# Substitutions in an antibody Fv against an Acinetobacter DUF3969 protein

The target was a DUF3969 family protein from Acinetobacter: MKFETNNLNAEFYLASLALGILEAMKQGVVHPDIGIWSLGKLQSSQQFENSLFLSEDLKYVIGCLDEIDVWTSLDPQNGLEKQLIMIDELRVKCLKILKHLDYKEMNLSIELSMDEYDLD

The starting Fv, with VH and VL each numbered sequentially, was: VH: QVQLQQSGPRLVRPSQTLSLTCAISGDSVSSTSSSWSWIRQSPSRGLEWLGRTFYHFSWRNEYAVSVKSRITVNPDTSRNQFTLQLNSVTPEDTALYYCARAELKLGAFSFEYWGQGTLVTVSS VL: QSALTQPASVSGSPGQSITISCTGTSSGIGDGDFVTWYQQHPDKAPKVLLYYVDLRPSGVSSRFSGSKSGNTASLTISGLQAEDQADYHCSSLDLDGDVVFGGGTKLTVL

Here is the predicted structure of the unmutated complex.
């Protein structure tokens, strides 16, 4: 199953997904290693880093997601505090991104694509 | 261990460009754990953050809204330094200018290392 | 003009405790915990005392403590000493991504 949207909407959906994941981490509901397994994989894409449609703030947030989980192993005594500071910074950047979007000029469409074998 | 050494002119005429340089020792301007800022201080406005440059998968810049149209902050990796250019200055840009370093991933906006300061006067 | 409001001056005698406030005029302080306190002696650059509201860098005395409630952050200095006589600045991160500073507080040790 795939969710698809156009390039003009990507900032909204990626920032919103990142914010939801980061808020869940801040509340202790989702483990920080989810940053690696979720949106953090996008940082290795040259298409993502070279995009002219995505903000530098969003690229920074996504590029940091695989770094959050490292702190508790590097610093067993203070790593949790460092992890929370980083989560909070990235969360505030997502809020900044969403605050400055021009929603009146956006068509927030999304398409669902499903594999033929998964239709039941 | 990180030391920041500033240089540049102390007198600039109105409408000209203010240019300052900050040389870095004990760290690299391209360090993925560091961000490099310019901050100024004046009696009338106190401390003002102007902008920063840093490297995280690419070179990135962030500028204060009040100066965004006039400011450029550039790294110079060959000389291990970064620069401030502030265009179209007025006497209101007279201030003590500092360069500063913050750790990029841990309270990226707490400036633990500062240059010595450069008092720049904008006057005819 | 400062986005964060601090008292212009405070004073205390050696051994006393004093508190310096820092109040946001917008959503800057209330939306996150990115409050930094700086100490600045005459003709010197600012020095970090506290970051992230109440975290203390290595080498900073435990006499310095911080708190935040709503849109107001506070720096408390206990056991006041002559060397604490300085200017004190707060800073925060606003939702425009700007670092904003308070106007500064001059502490006089009597």
């Amino acid at each position: 199953m795939k969710f698809e949207t156009n390039n003009l909407n990507a900032e909204f959906y990626l920032a919103s997904l990142a914010l939801g994941i980061l808020e869940a981490m801040k509340q202790g509901v989702v483990h920080p290693d989810i940053g690696i397994w979720s949106l953090g994989k996008l940082q290795s894409s040259q298409q993502f880093e070279n995009s002219l449609f995505l903000s530098e703030d969003l690229k920074y947030v996504i590029g940091c997601l695989d770094e959050i989980d490292v702190w508790t192993s590097l610093d067993p005594q203070n790593g949790l505090e460092k992890q929370l500071i980083m989560i909070d910074e990235l969360r505030v950047k997502c809020l900044k991104i969403l605050k400055h979007l021009d929603y009146k000029e956006m068509n927030l469409s999304i398409e669902l694509s499903m594999d033929e074998y998964d239709l039941d | 261990q990180v030391q920041l050494q500033q240089s540049g002119p102390r007198l600039v005429r109105p409408s000209q460009t203010l240019s300052l340089t900050c040389a870095i020792s004990g760290d690299s301007v391209s360090s993925t754990s560091s961000s490099w800022s310019w901050i100024r201080q004046s009696p009338s406005r106190g401390l003002e953050w102007l902008g920063r440059t840093f490297y995280h998968f690419s070179w990135r810049n962030e500028y204060a809204v009040s100066v965004k149209s006039r400011i450029t902050v550039n790294p110079d990796t060959s000389r291990n330094q970064f620069t401030l250019q502030l265009n179209s200055v007025t006497p209101e840009d007279t201030a003590l200018y500092y360069c500063a370093r913050a750790e990029l991933k841990l309270g990226a906006f707490s400036f633990e290392y500062w240059g010595q300061g450069t008092l720049v006067t904008v006057s005819s | 003009q400062s986005a964060l409001t601090q008292p212009a001056s405070v004073s205390g005698s050696p051994g006393q405790s004093i508190t310096i406030s820092c109040t946001g005029t917008s959503s800057g302080i209330g939306d996150g915990d990115f409050v930094t306190w700086y100490q600045q002696h005459p003709d010197k650059a600012p020095k970090v005392l506290l970051y992230y509201v109440d975290l203390r860098p290595s080498g900073v005395s435990s006499r310095f403590s911080g708190s935040k409630s709503g849109n107001t952050a506070s720096l408390t200095i206990s056991g006041l000493q002559a060397e604490d006589q300085a200017d004190y600045h707060c800073s925060s991160l606003d939702l425009d991504g700007d670092v904003v500073f308070g106007g500064g507080t001059k502490l006089t040790v009597l």

Every structure and binding outcome described here was predicted by computer, and none was measured.

## Aromatic residues in CDR-L2 and CDR-H2

The first mutant combined VH L104V with VL Y52M, and the result was a large predicted loss. VH L104 had only grazed target Y60, whereas VL Y52 had rested against target I85 and D88 and hydrogen-bonded to D88. Methionine lacks tyrosine's ring and hydroxyl, which made it the likelier cause, but the substitutions were not separated and the mutant could not be placed reliably on the target.

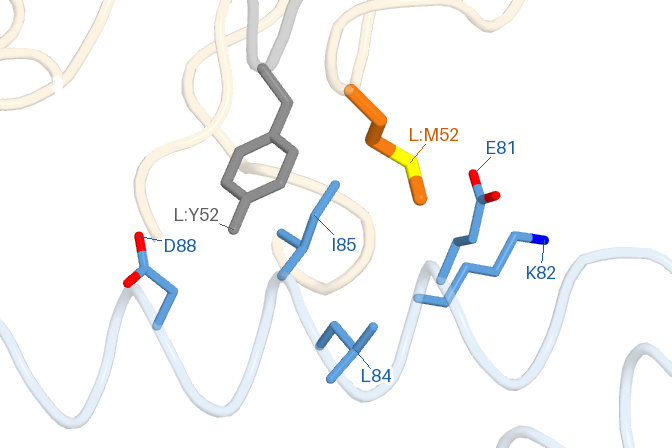
VL Y52M near target I85 and D88, with the old side chain in gray, the new one in orange and target residues in blue. Each close-up shows one of several predicted models, with close polar atoms joined by dashes; only those that persist from model to model count as bonds in the text.

With VH F54V, predicted affinity was far lower than for the starting design. The phenylalanine had lain against target Y60, and no dependable complex emerged with valine. A short, branched side chain probably could not cover the tyrosine as a ring did.

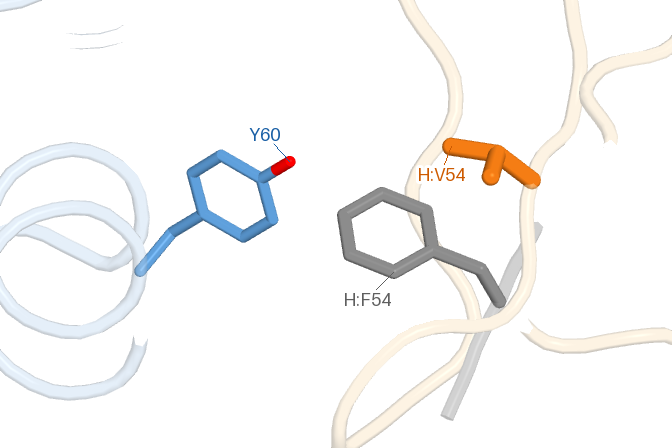
VH F54V beside target Y60.

VL Y52R, made alone, sharply reduced predicted binding. Arginine might seem a natural partner for the acidic target D88, yet the model found no convincing way to seat this mutant. Opposite charge was apparently no replacement for a ring that lay against target I85 while holding a hydroxyl within reach of D88.

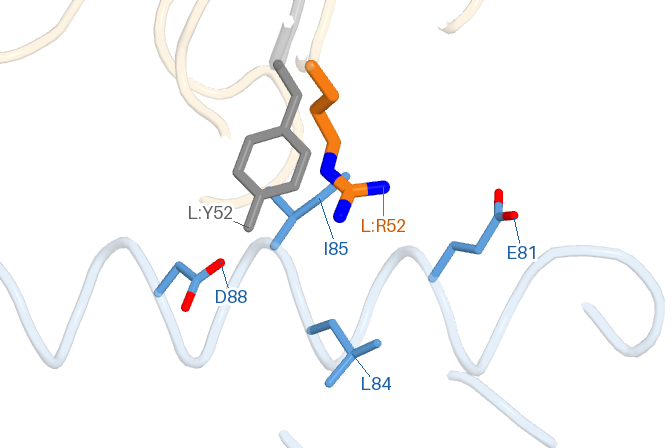
VL Y52R with target E81, L84, I85 and D88.

## Contacts with target E81 and E67

VL L55R left predicted binding essentially unchanged. Leucine had made only glancing contact with target E81 and I85. Arginine settled against E81 and formed a salt bridge with it, while VH K105 picked up contact with target Y60. Burying charges costs them favorable interactions with water, which may have offset the new pairing. The substitution was not kept.

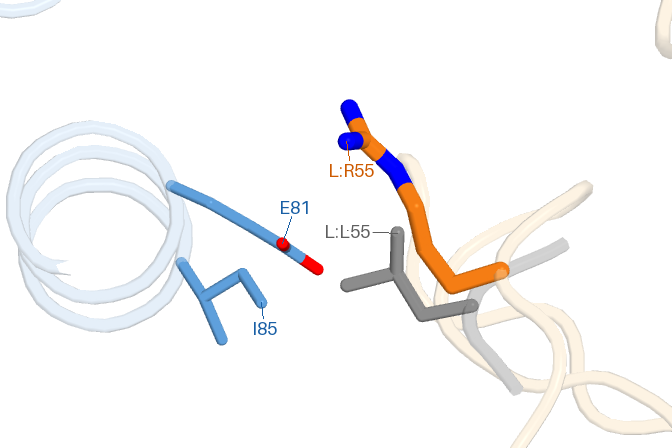
VL L55R alongside target E81 and I85.

For VH H56V, the predicted effect was about neutral. Histidine had touched target Y60, G63 and C64 and hydrogen-bonded to E67, while valine retained only Y60. Elsewhere, VL F34 gained contact with target I85 and VH L106 lost target W71. The histidine's hydrogen bond therefore seemed dispensable in this setting. The starting Fv remained the best design so far.

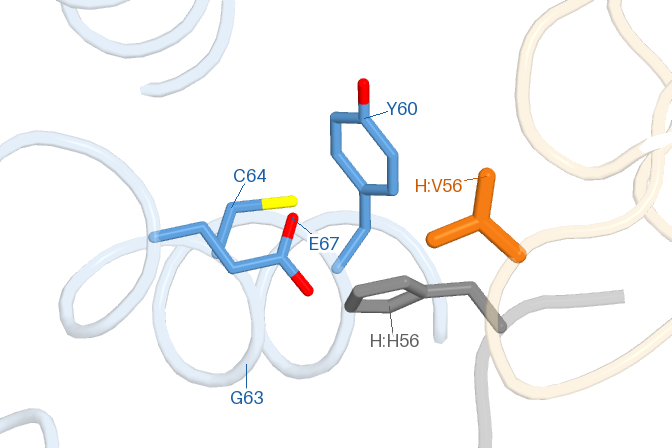
VH H56V among target Y60, G63, C64 and E67.

## The VL loops and CDR-H2

Pairing VH F54L with VL D96S gave a predicted loss. The mutant gave up both the ring against target Y60 and the aspartate that touched and hydrogen-bonded to target H100, and its position on the target was uncertain. Either substitution could have been responsible.

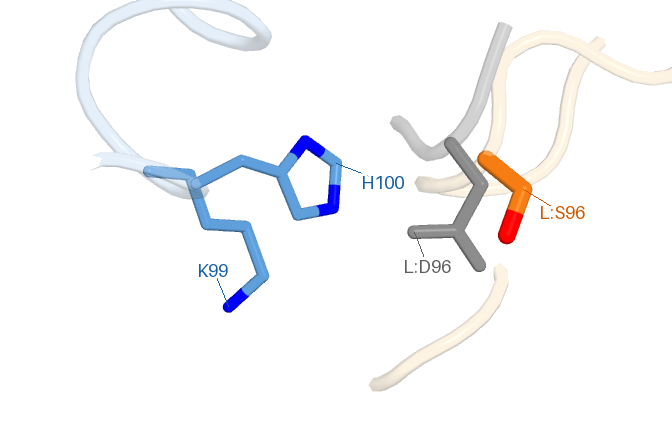
VL D96S next to target K99 and H100.

VL L95V made no appreciable difference to predicted affinity and was not carried forward. Leucine had leaned on target K99, which the shorter valine scarcely reached. That contact seemed to contribute little.

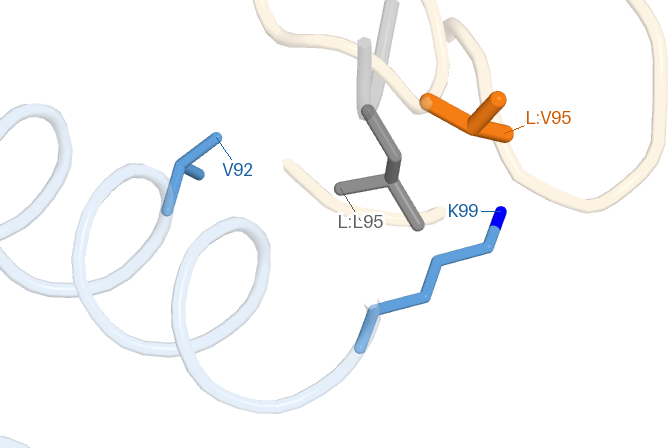
VL L95V with target V92 and K99.

The next mutant carried VL D31P and VL F34D, and the predicted effect was strongly negative. The backbone of VL D31 had hydrogen-bonded to target R91, and VL F34 had sat against target D88 and E89. No trustworthy arrangement was found afterward. Proline may have distorted the loop, and the new aspartate may have been repelled by those acidic residues, but their effects could not be told apart.

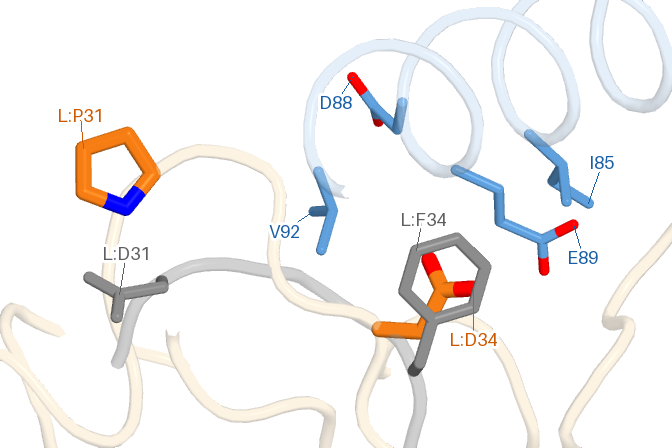
VL F34D and VL D31P facing target I85, D88, E89 and V92.

Together, VL F34I and VL Y52L greatly reduced predicted binding. Both rings had contacted the patch around target D88, and without them the complex could not be modelled with confidence. Isoleucine and leucine are hydrophobic but offer neither a flat face nor a hydroxyl, suggesting that this patch needed more than a greasy surface.

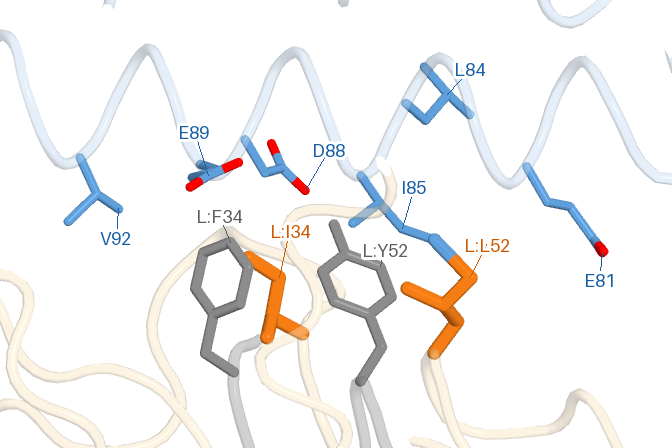
VL F34I and VL Y52L near target I85, D88, E89 and V92.

VH R52Y with VL Y52M produced a large predicted loss. VH R52 had stood close to the similarly charged target K93, so a neutral residue might have eased repulsion. Any such benefit may have been swamped by removing the VL tyrosine's contacts with target I85 and D88. With no reliable complex to inspect, the effect of VH R52Y itself stayed unknown.

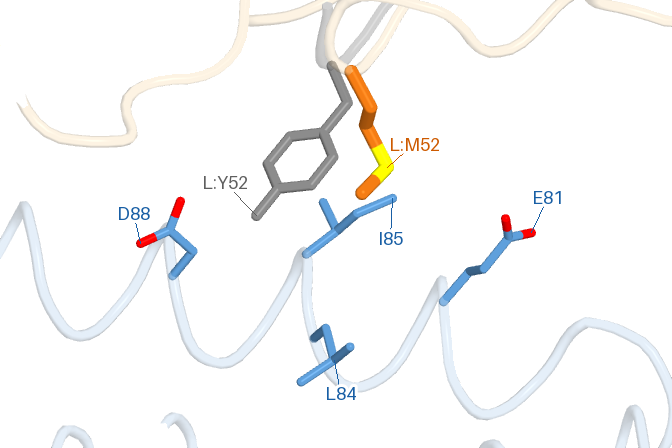
VL Y52M, with the mutant laid onto the earlier design's pose, near target I85 and D88.

On its own, VL D96Q lowered predicted affinity. Aspartate had hydrogen-bonded to target H100, and the glutamine mutant had no well-defined placement. Glutamine can also form hydrogen bonds, so aspartate's shorter reach or negative charge probably mattered, a reading consistent with the earlier mutant containing VL D96S.

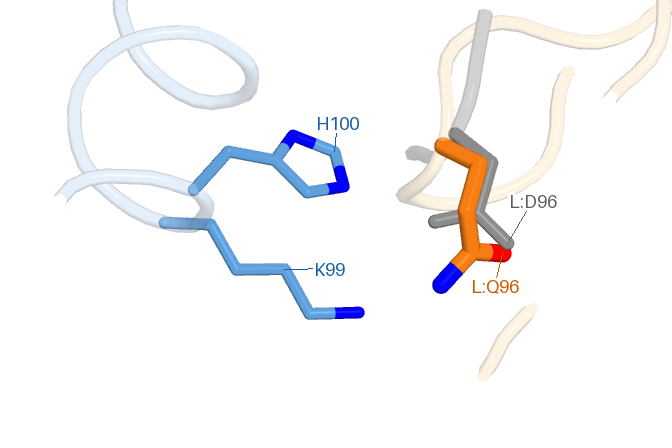
VL D96Q beside target K99 and H100.

VL G32F improved predicted binding. Glycine, having no side chain, had made no consistent contact with the target. Phenylalanine reached target R91, V92 and L95, and the gain probably came from covering their nonpolar surface, including the hydrocarbon stem of the arginine. This mutant replaced the starting Fv as the best design so far.

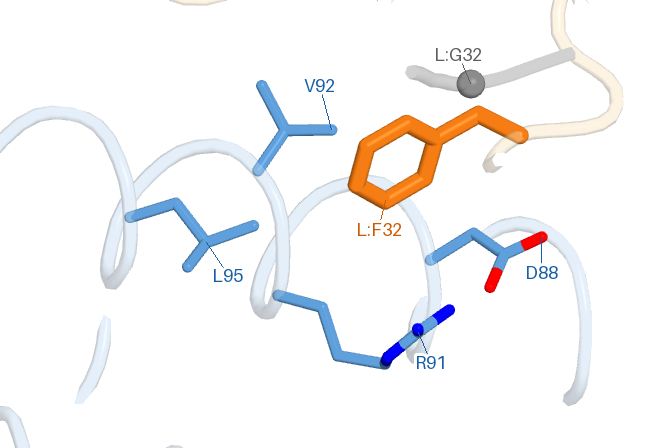
VL G32F with target D88, R91, V92 and L95.

## CDR-H3 and CDR-L3

Adding VH K105H and VL L95W to that design brought a predicted gain. In the VL G32F background, the lysine had touched target C64 and M86 and formed a salt bridge with E67. Histidine instead hydrogen-bonded to target Y60 and E89 while nestling against Y60 and M86. In VL, the leucine had contacted target L95, and the larger tryptophan spanned target L95 and K99.

Some contacts disappeared: VH R52 lost a salt bridge it had been making with target E89, and VL F32 lost contact with target R91 and L95. The new interactions apparently outweighed these, although neither substitution could be credited alone. Both were carried forward in the best design so far.

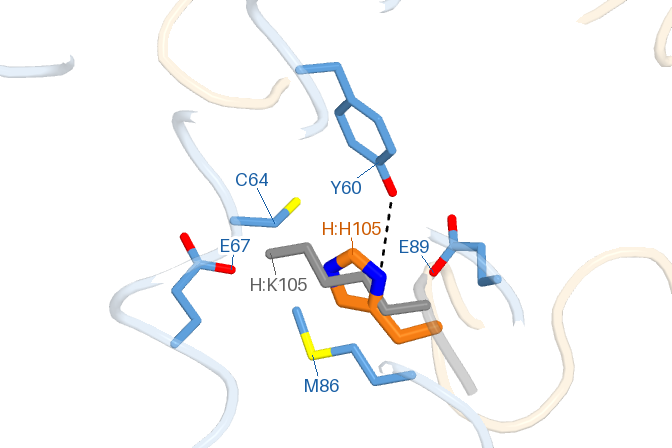
VH K105H among target Y60, C64, E67, M86 and E89.

From there, VH H105I had a negative predicted effect. Isoleucine stayed against target M86 but gave up the contact with Y60 and the hydrogen bonds to Y60 and E89. VH H56 also lost contact with target G63, while the salt bridge between VH R52 and target E89 returned. The site seemed to reward histidine's polar ring over purely hydrophobic bulk, and VH H105 was retained.

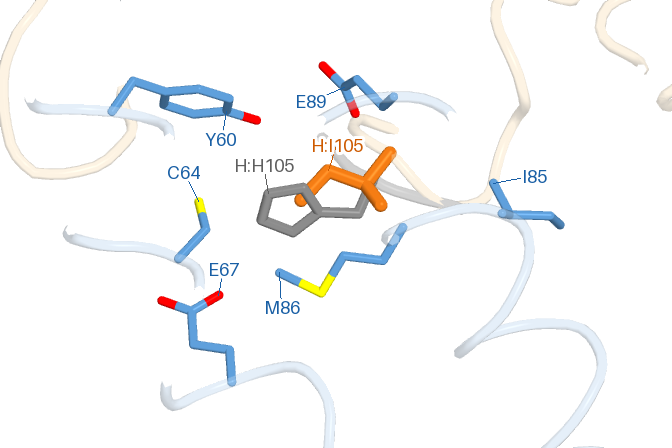
VH H105I near target Y60, M86 and E89.

## Rings facing target E67 and D88

When VH H56Y was combined with VL Y52H, predicted affinity was lower than for the best design so far. The new VH tyrosine preserved the hydrogen bond to target E67 and contact with Y60 and C64, but no longer fitted closely against G63 or E67. The new VL histidine still touched target I85 but lost both contact and hydrogen bonding with D88, and VL W95 lost target K99. The missing D88 interaction was a plausible cause, given the other VL Y52 mutants, though VH H56Y may have contributed. Neither substitution was kept.

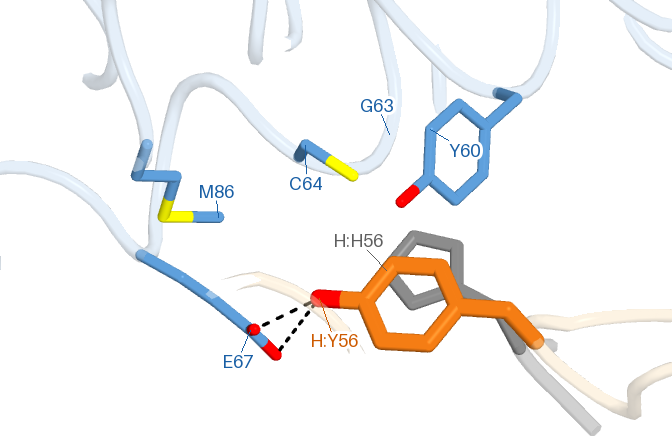
VH H56Y with target Y60, G63, C64 and E67.

## The whole interface

The best design overall carried VL G32F, VH K105H and VL L95W: VH: QVQLQQSGPRLVRPSQTLSLTCAISGDSVSSTSSSWSWIRQSPSRGLEWLGRTFYHFSWRNEYAVSVKSRITVNPDTSRNQFTLQLNSVTPEDTALYYCARAELHLGAFSFEYWGQGTLVTVSS VL: QSALTQPASVSGSPGQSITISCTGTSSGIGDFDFVTWYQQHPDKAPKVLLYYVDLRPSGVSSRFSGSKSGNTASLTISGLQAEDQADYHCSSLDWDGDVVFGGGTKLTVL

Its predicted binding was greatly improved over the starting Fv, and its interface was modelled with moderate confidence.

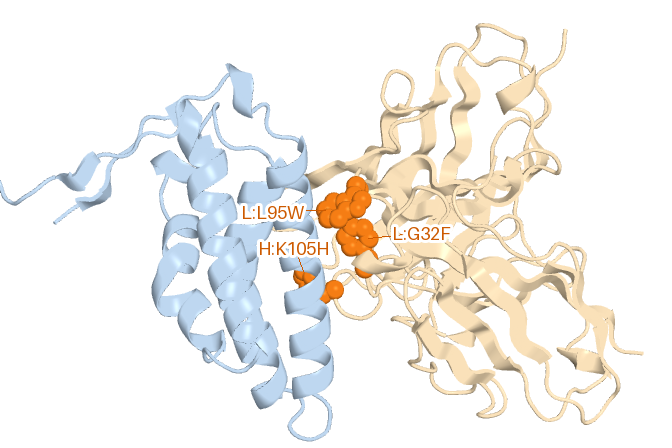
The final complex, with the target in pale blue, the Fv in pale orange and side chains that differ from the start as orange spheres.

The predictions favored aromatic side chains laid against the target's helices. Single substitutions supported tyrosine at VL 52 for target I85 and D88, phenylalanine at VH 54 for target Y60, and phenylalanine at VL 32 near target V92. They also supported specific hydrogen-bonding partners: histidine at VH 105 for target Y60 and E89, and aspartate at VL 96 for target H100. Phenylalanine at VL 34 and tryptophan at VL 95 fitted the aromatic pattern, but their support came only from paired substitutions.

There was more freedom at VL 55, which tolerated arginine, and at VH 56 and VL 95, which tolerated valine in the starting design. The predictions argued against trading the rings at VL 52, VH 54 or VH 105 for aliphatic side chains, against arginine at VL 52 and, more tentatively, against placing an acid opposite target D88 and E89. They favored keeping those rings and their hydrogen bonds while extending contact onto the nearby nonpolar surface.